Side-chain swaps in a minibinder against deazaflavin-dependent nitroreductase

The target is deazaflavin-dependent nitroreductase from the Terrabacteria group.

Target sequence: MPGPRDRPIEARQIPSWVPFFNLVAKPLLKLGVPMGPDVLITVRGRKTGLPRTTPVTICEYGGRRGFISPFGETNWARNLRAAGIATISFGRRRESVRVVELGHAEAVAFIRDVIAPIARTSRFGNWFVRNVDRIDIDDPEEAEFGRPVFEILK

Starting binder sequence: SNLESYEYFVKLVPKVIIFFYKADAKMKKAKGKGKKKVKKSIKDKARKYIKELEELKKDPELSPEQKSLIDVLIDFLKLLLQ

This is the structural model for those sequences.
Amino acid sequence: MPGPRDRPIEARQIPSWVPFFNLVAKPLLKLGVPMGPDVLITVRGRKTGLPRTTPVTICEYGGRRGFISPFGETNWARNLRAAGIATISFGRRRESVRVVELGHAEAVAFIRDVIAPIARTSRFGNWFVRNVDRIDIDDPEEAEFGRPVFEILK
Amino acid sequence: SNLESYEYFVKLVPKVIIFFYKADAKMKKAKGKGKKKVKKSIKDKARKYIKELEELKKDPELSPEQKSLIDVLIDFLKLLLQ
């Protein structure tokens, strides 16, 4: 019986405006300006070893925390996979975290049990997840394909 | 001028982003007698920023990527008007 993995995975790409948004968002988050659930993640580059800092959304619900790369195999996602460790920061707050990349079944459950509830509690969050990230939270099986998902340990 | 257009873009975009996230948070927290005043004030300012962004978008010297960001910010602000 065909399942979600039998469908072609469409290429995920970063929208053209996102780098400009991130150029502004990064200094705001360094200063501690609230931007919803957005934080800075710092991960060592897998090729250079140098720290790379990027705005990301931290998904936290029911005592579970994690990240999804909605635009696919981005540099930060590839670096996080290789490193398994990152620093999360917002203003003067810093936290070192260890992560695991979730396999398909666990990532689907994370989208259903963590991401979807967060999105449903906020009109802006719901709109953003559906229209910017293009994640269909009503179809977590489809939503997972092409989108690395990482869960923060402990 | 080219320089004036760039300076306006660089100043307006962070202001809109800061305003949007502050306004979204305030809209969720507003209660009691002040709720209607807070919502009206936020909506009035959102409409003002939308007009400023629409005017800036007419500048032919902005890149397609800059204009796309302007469109997204207008969409954010329109959520406050709903």

Nothing here is measured; all structures and outcomes are computed predictions.

Step 1. The L69M variant is predicted to be less able to bind the target than the template, meaning the best design so far (here, the starting binder). Leu69, in the binder's third helix, rests against target Trp17, Phe20 and Phe21, and methionine reaches the same residues. The contacts therefore do not explain the loss, although branched leucine may fit these rings better than a longer, more flexible chain. Leu69 stays.

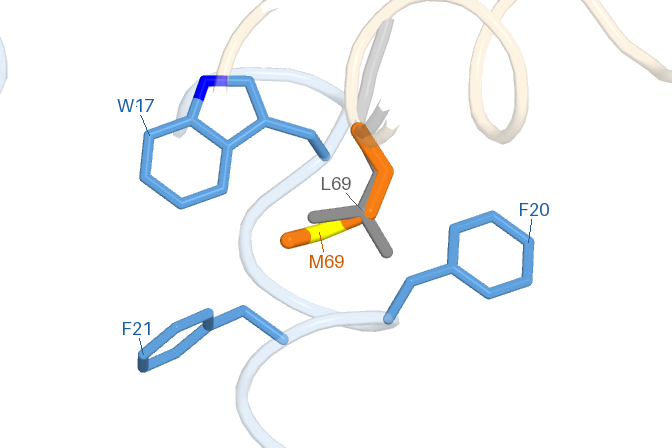
The L69M swap beside target Trp17, Phe20 and Phe21, with the old side chain in gray, the new one in orange and the target's residues in blue. Only one of the repeated predictions is pictured each time, with dashes for its possible hydrogen bonds; the text counts only contacts that most of the models share.

Step 2. Predicted binding by the Y21E variant trails that of the template by a wide margin. Tyr21, in the binder's first helix, lies against target Met35 and Phe124. With glutamate there, the complex cannot be modelled with confidence, so no new contacts can be described. Trading a broad aromatic ring for a charged group probably suits these nonpolar partners poorly. The swap is discarded.

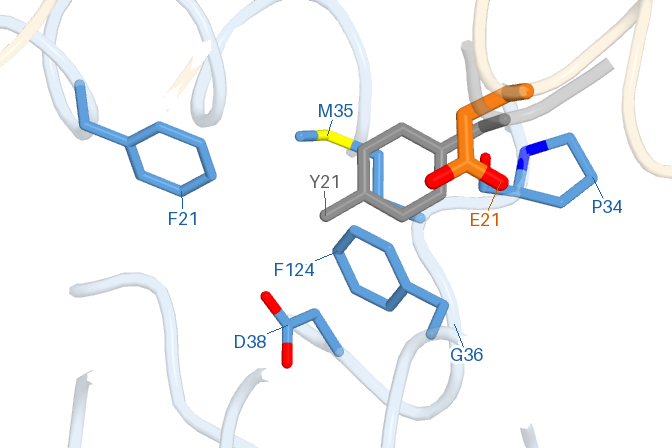
The Y21E swap with target Phe21, Pro34, Met35, Gly36, Asp38 and Phe124.

Step 3. For the D24T variant, the computed result is a loss of binding relative to the template. Binder Asp24, further along the first helix, only grazes target Phe124, whereas threonine settles against the ring. Closer contact thus brings no benefit, and the cause of the loss is unclear. One possibility is that threonine, which branches close to the backbone, sits awkwardly in this helix. Asp24 is retained.

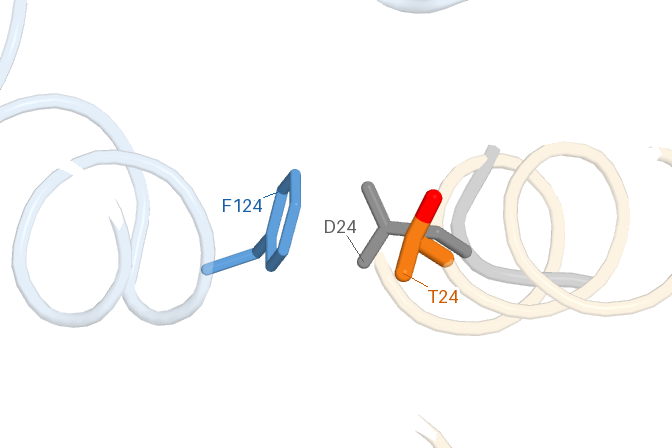
The D24T swap next to target Phe124.

Step 4. With I17E in place, the binder is predicted to underperform the template severely. Ile17, in the binder's first helix, meets a hydrophobic patch formed by target Phe21, Val24 and Leu28. Glutamate still touches Phe21 and Val24 but loses Leu28. It probably covers the patch less well, and it brings a charge among side chains that cannot replace the water around it. The template keeps Ile17.

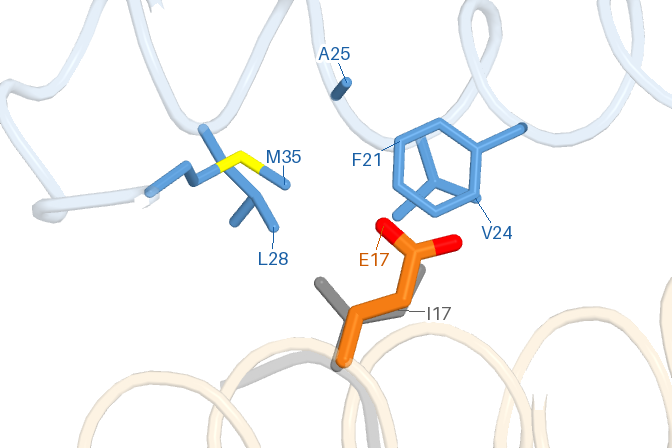
The I17E swap with target Phe21, Val24, Ala25, Leu28 and Met35.

Step 5. The I17S variant is expected to be far less able to bind the target than the template. In place of isoleucine's contacts with target Phe21, Val24 and Leu28, serine yields no reliable model of the bound state. Since serine is uncharged, the charge introduced in step 4 is unlikely to be the whole problem at this position. Both results suggest a need for nonpolar bulk, and Ile17 again stays.

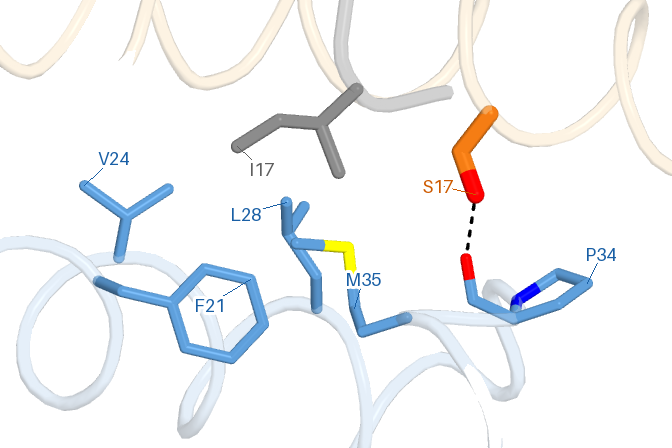
The I17S swap with target Phe21, Val24, Leu28, Pro34 and Met35.

Step 6. Modelled binding by the L79F variant resembles that of the template. Leu79, near the end of the binder's third helix, leans on target Phe124 and Trp127 and forms a backbone hydrogen bond with target Arg123. Phenylalanine keeps the aromatic partners and lies against Arg123, but the hydrogen bond disappears, as does the contact between binder Tyr21 and target Phe124. The added packing may roughly offset these losses. The swap is not adopted.

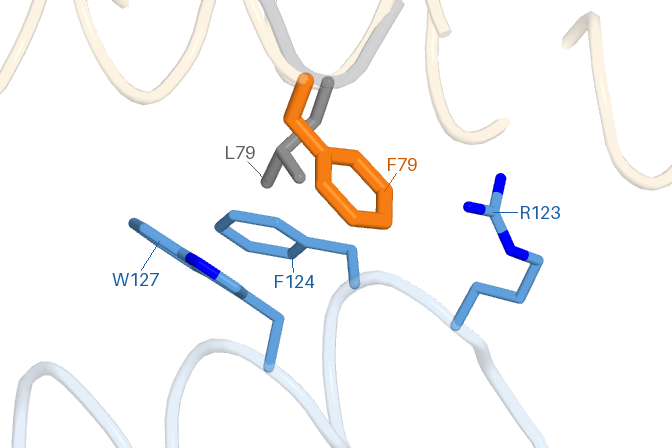
The L79F swap beside target Arg123, Phe124 and Trp127.

Step 7. The computed result for the E65P variant is a gain in binding over the template. Glu65, near the start of the binder's third helix, touches target Ser16 and Phe20, and so does proline, so the gain does not come from new partners. Proline is often well accommodated in the first turn of a helix, where it may steady the backbone while presenting a compact, uncharged ring to target Phe20. The E65P variant becomes the template.

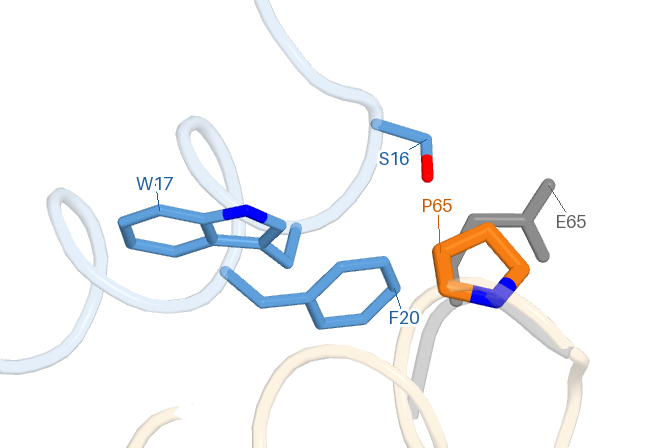
The E65P swap with target Ser16, Trp17 and Phe20.

Step 8. With F20V in place, the binder falls far below the template in predicted binding. The binder's own Phe20, in its first helix, packs against target Phe124. Valine preserves that contact, but its surroundings rearrange: binder Asp24 and Leu80 now meet target Phe124, while binder Tyr21 and Phe76 lose it. The large ring at position 20 seems to organize an aromatic cluster that a small branched side chain cannot hold together. Binder Phe20 is kept.

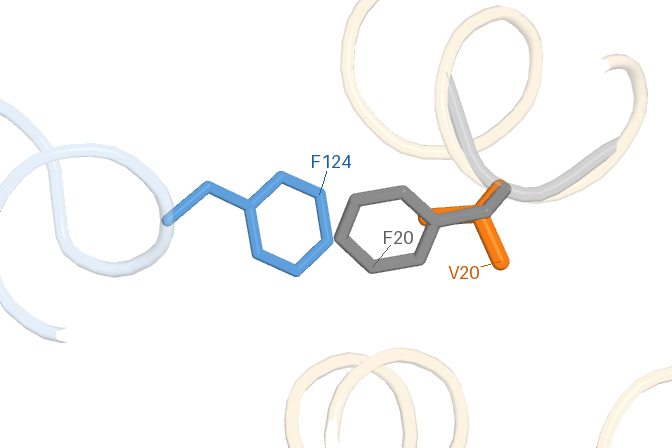
The F20V swap next to target Phe124.

Step 9. The P14A variant is predicted to be better able to bind the target than the template. Pro14, within the binder's first helix, rests on target Val24, whereas alanine only brushes target Val24 and Leu28. New contacts form nearby, between binder Phe9 and target Phe20 and between binder Val13 and target Val24. Proline in mid-helix interrupts backbone hydrogen bonding, so alanine plausibly allows a more regular helix that lies closer along the target. The template now carries E65P/P14A.

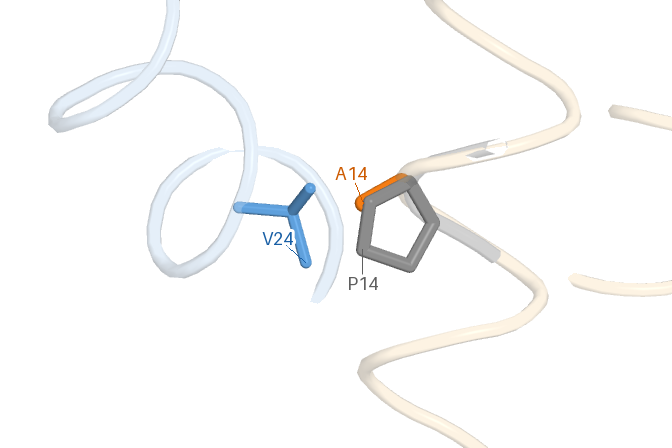
The P14A swap next to target Val24.

Step 10. Predicted binding by the L69F variant lags far behind that of the template. Like binder Leu69, phenylalanine contacts target Trp17, Phe20 and Phe21, but neighbouring binder Ser68 loses its contact with Trp17. The larger ring may crowd the site. Taken with step 1, this suggests that position 69 depends on the size and shape of leucine, and that being hydrophobic is not enough. Leu69 remains.

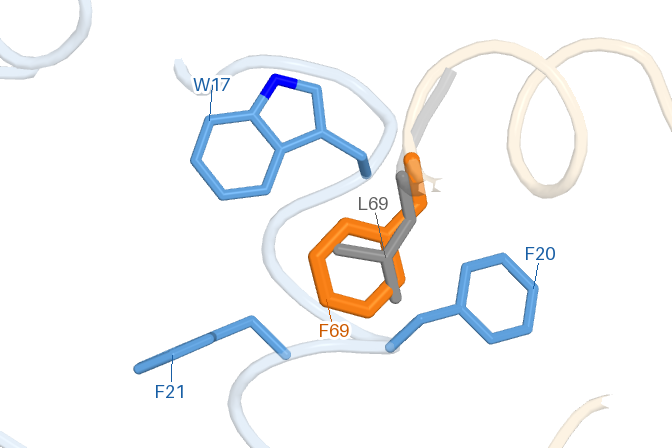
The L69F swap among target Trp17, Phe20 and Phe21.

Step 11. For L79F, now made on the E65P/P14A template, the computed result is parity in binding. As in step 6, phenylalanine keeps leucine's contacts with target Phe124 and Trp127 and exchanges the backbone hydrogen bond to target Arg123 for packing against that residue. This time binder Tyr21 loses nothing. Position 79 appears to have room for either hydrophobic side chain, and the template keeps leucine.

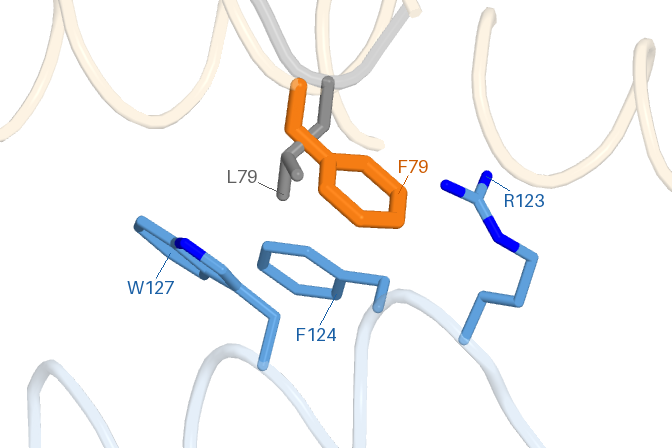
The L79F swap on the E65P/P14A template, with target Arg123, Phe124 and Trp127.

Step 12. With P65L in place, the binder is expected to underperform the template by a large margin. Leucine touches target Ser16 and Phe20, just as binder Pro65 does and Glu65 did, so the contacts do not distinguish these variants. Because leucine is also nonpolar, proline's advantage is unlikely to come simply from removing a charge. Its compact shape or its restraint on the start of the third helix is a likelier explanation. Pro65 is retained.

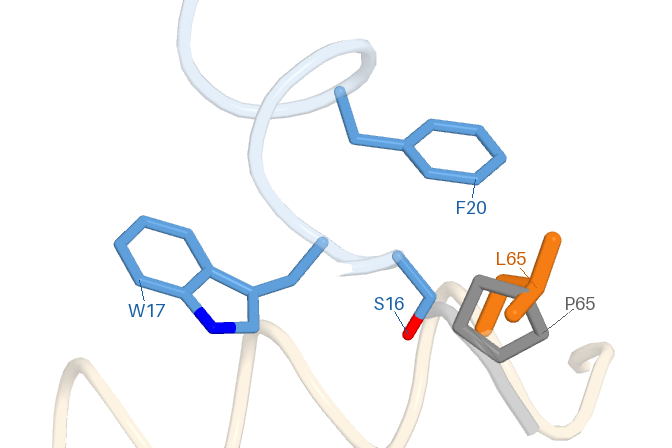
The P65L swap with target Ser16, Trp17 and Phe20.

Step 13. The Y6F variant is predicted to be about as able to bind the target as the template. Tyr6, early in the binder's first helix, makes only glancing contact with target Phe20 and Leu23. Phenylalanine, which lacks the hydroxyl group, sits more firmly against both. The closer fit brings no clear gain, suggesting that this edge of the interface contributes little. Tyr6 stays.

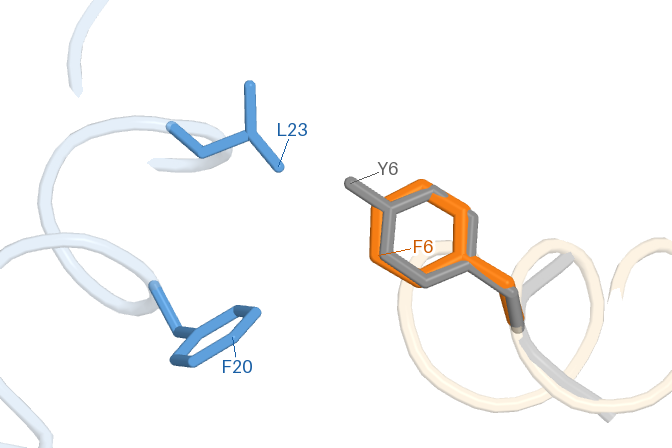
The Y6F swap beside target Phe20 and Leu23.

Step 14. Modelled binding by the Y21V variant falls well short of that of the template. In this template, binder Tyr21 reaches from target Met35 and Gly36, in a loop, across to target Phe124. Valine keeps Met35 and picks up Pro34, but loses Gly36 and Phe124. With both charged glutamate and nonpolar valine faring poorly, the position seems to need a large ring that can bridge these parts of the target. The swap is discarded.

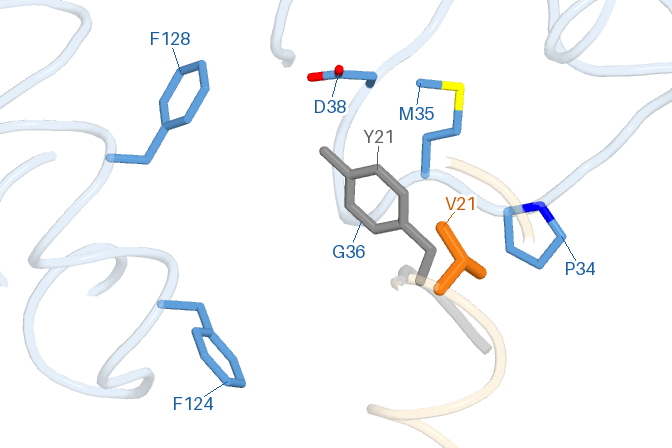
The Y21V swap with target Pro34, Met35, Gly36, Asp38, Phe124 and Phe128.

Step 15. For the S68A variant, the computed result is binding on a par with the template. Ser68, in the binder's third helix, lies against target Trp17, and alanine does the same. The hydroxyl group appears dispensable, with either small side chain fitting beside the indole ring. The template is unchanged.

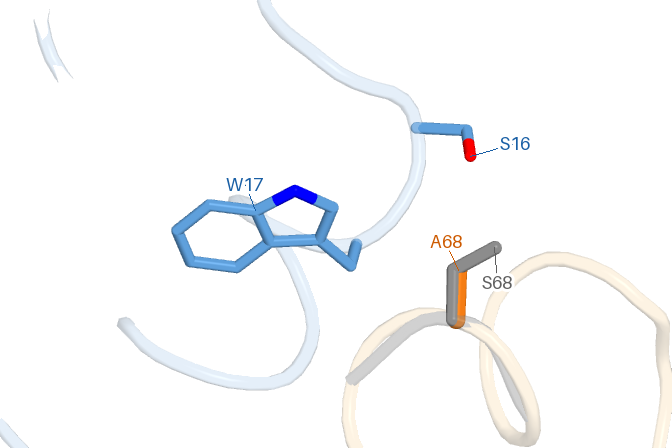
The S68A swap with target Ser16 and Trp17.

Step 16. With E54K in place, the binder roughly matches the template in predicted binding. Position 54 lies in the binder's second helix, and neither glutamate nor lysine makes a lasting contact with the target. Reversing the charge probably matters little because the residue is away from the interface. Glu54 is kept.

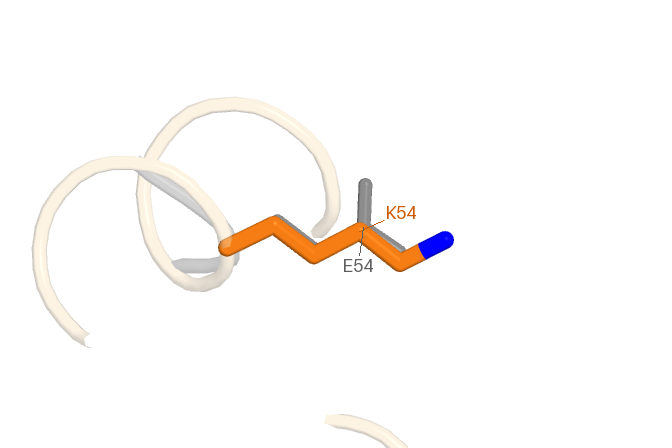
The E54K swap, with no target residue close enough to be drawn.

Step 17. The D75E variant is expected to bind the target about as well as the template does. Asp75, in the binder's third helix, rests against target Trp127, and glutamate keeps both that contact and the negative charge. The extra methylene group seems to be accommodated without adding anything useful. Asp75 stays.

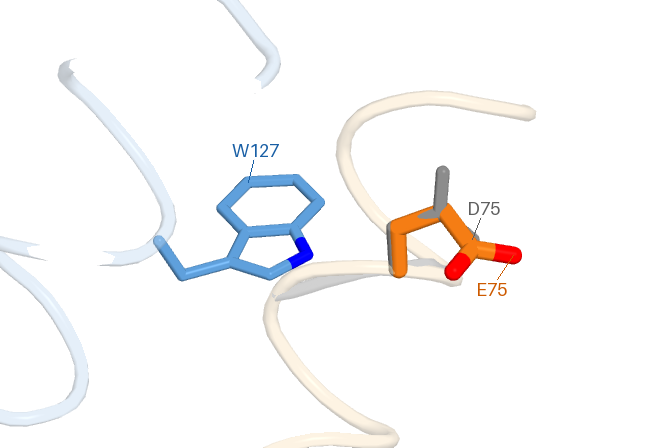
The D75E swap next to target Trp127.

The best design overall is the E65P/P14A variant, which is predicted to bind better than the starting binder and has a confidently modelled interface.

Final binder sequence: SNLESYEYFVKLVAKVIIFFYKADAKMKKAKGKGKKKVKKSIKDKARKYIKELEELKKDPELSPPQKSLIDVLIDFLKLLLQ

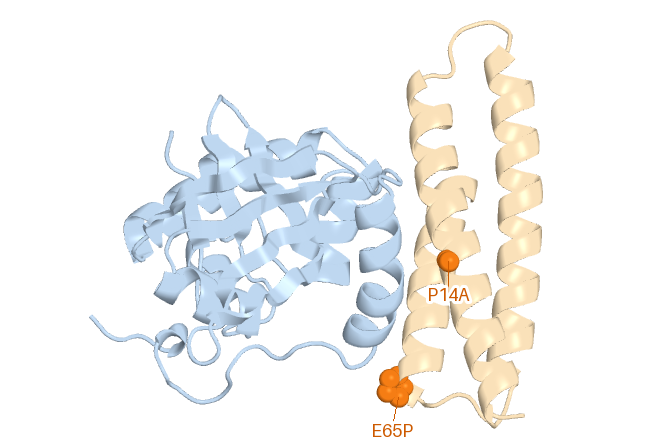
The whole final complex, with the target in pale blue, the binder in pale orange and the side chains changed by E65P/P14A as orange spheres.

Against this target, the predictions favor a largely hydrophobic face built from the binder's first and third helices. On the first helix, position 17 calls for nonpolar bulk, with isoleucine covering target Phe21, Val24, Leu28 and Met35. Positions 20 and 21 call for large aromatic rings, with phenylalanine against target Phe124 and tyrosine linking that residue to target Met35 and Gly36. Alanine is preferred to proline at position 14, where it lets binder Phe9 and Val13 reach the target.

On the third helix, the predictions favor proline at position 65, beside target Ser16 and Phe20, and leucine at position 69, among target Trp17, Phe20 and Phe21. Position 79 accepts leucine or phenylalanine against target Phe124 and Trp127. Binder Ile18, Gln66, Val72 and Phe76 also form part of the modelled interface, but their preferences are untested. Conservative swaps at binder positions 6, 68 and 75, and a charge reversal at 54, make little predicted difference.

The predictions weigh most heavily against polar or charged residues at binder position 17, loss of the ring at 20 or 21, leucine at 65 and phenylalanine at 69, and less heavily against methionine at 69 and threonine at 24. Overall, they favor closely fitted nonpolar side chains, with proline at the start of a helix rather than in its middle, over contact added for its own sake.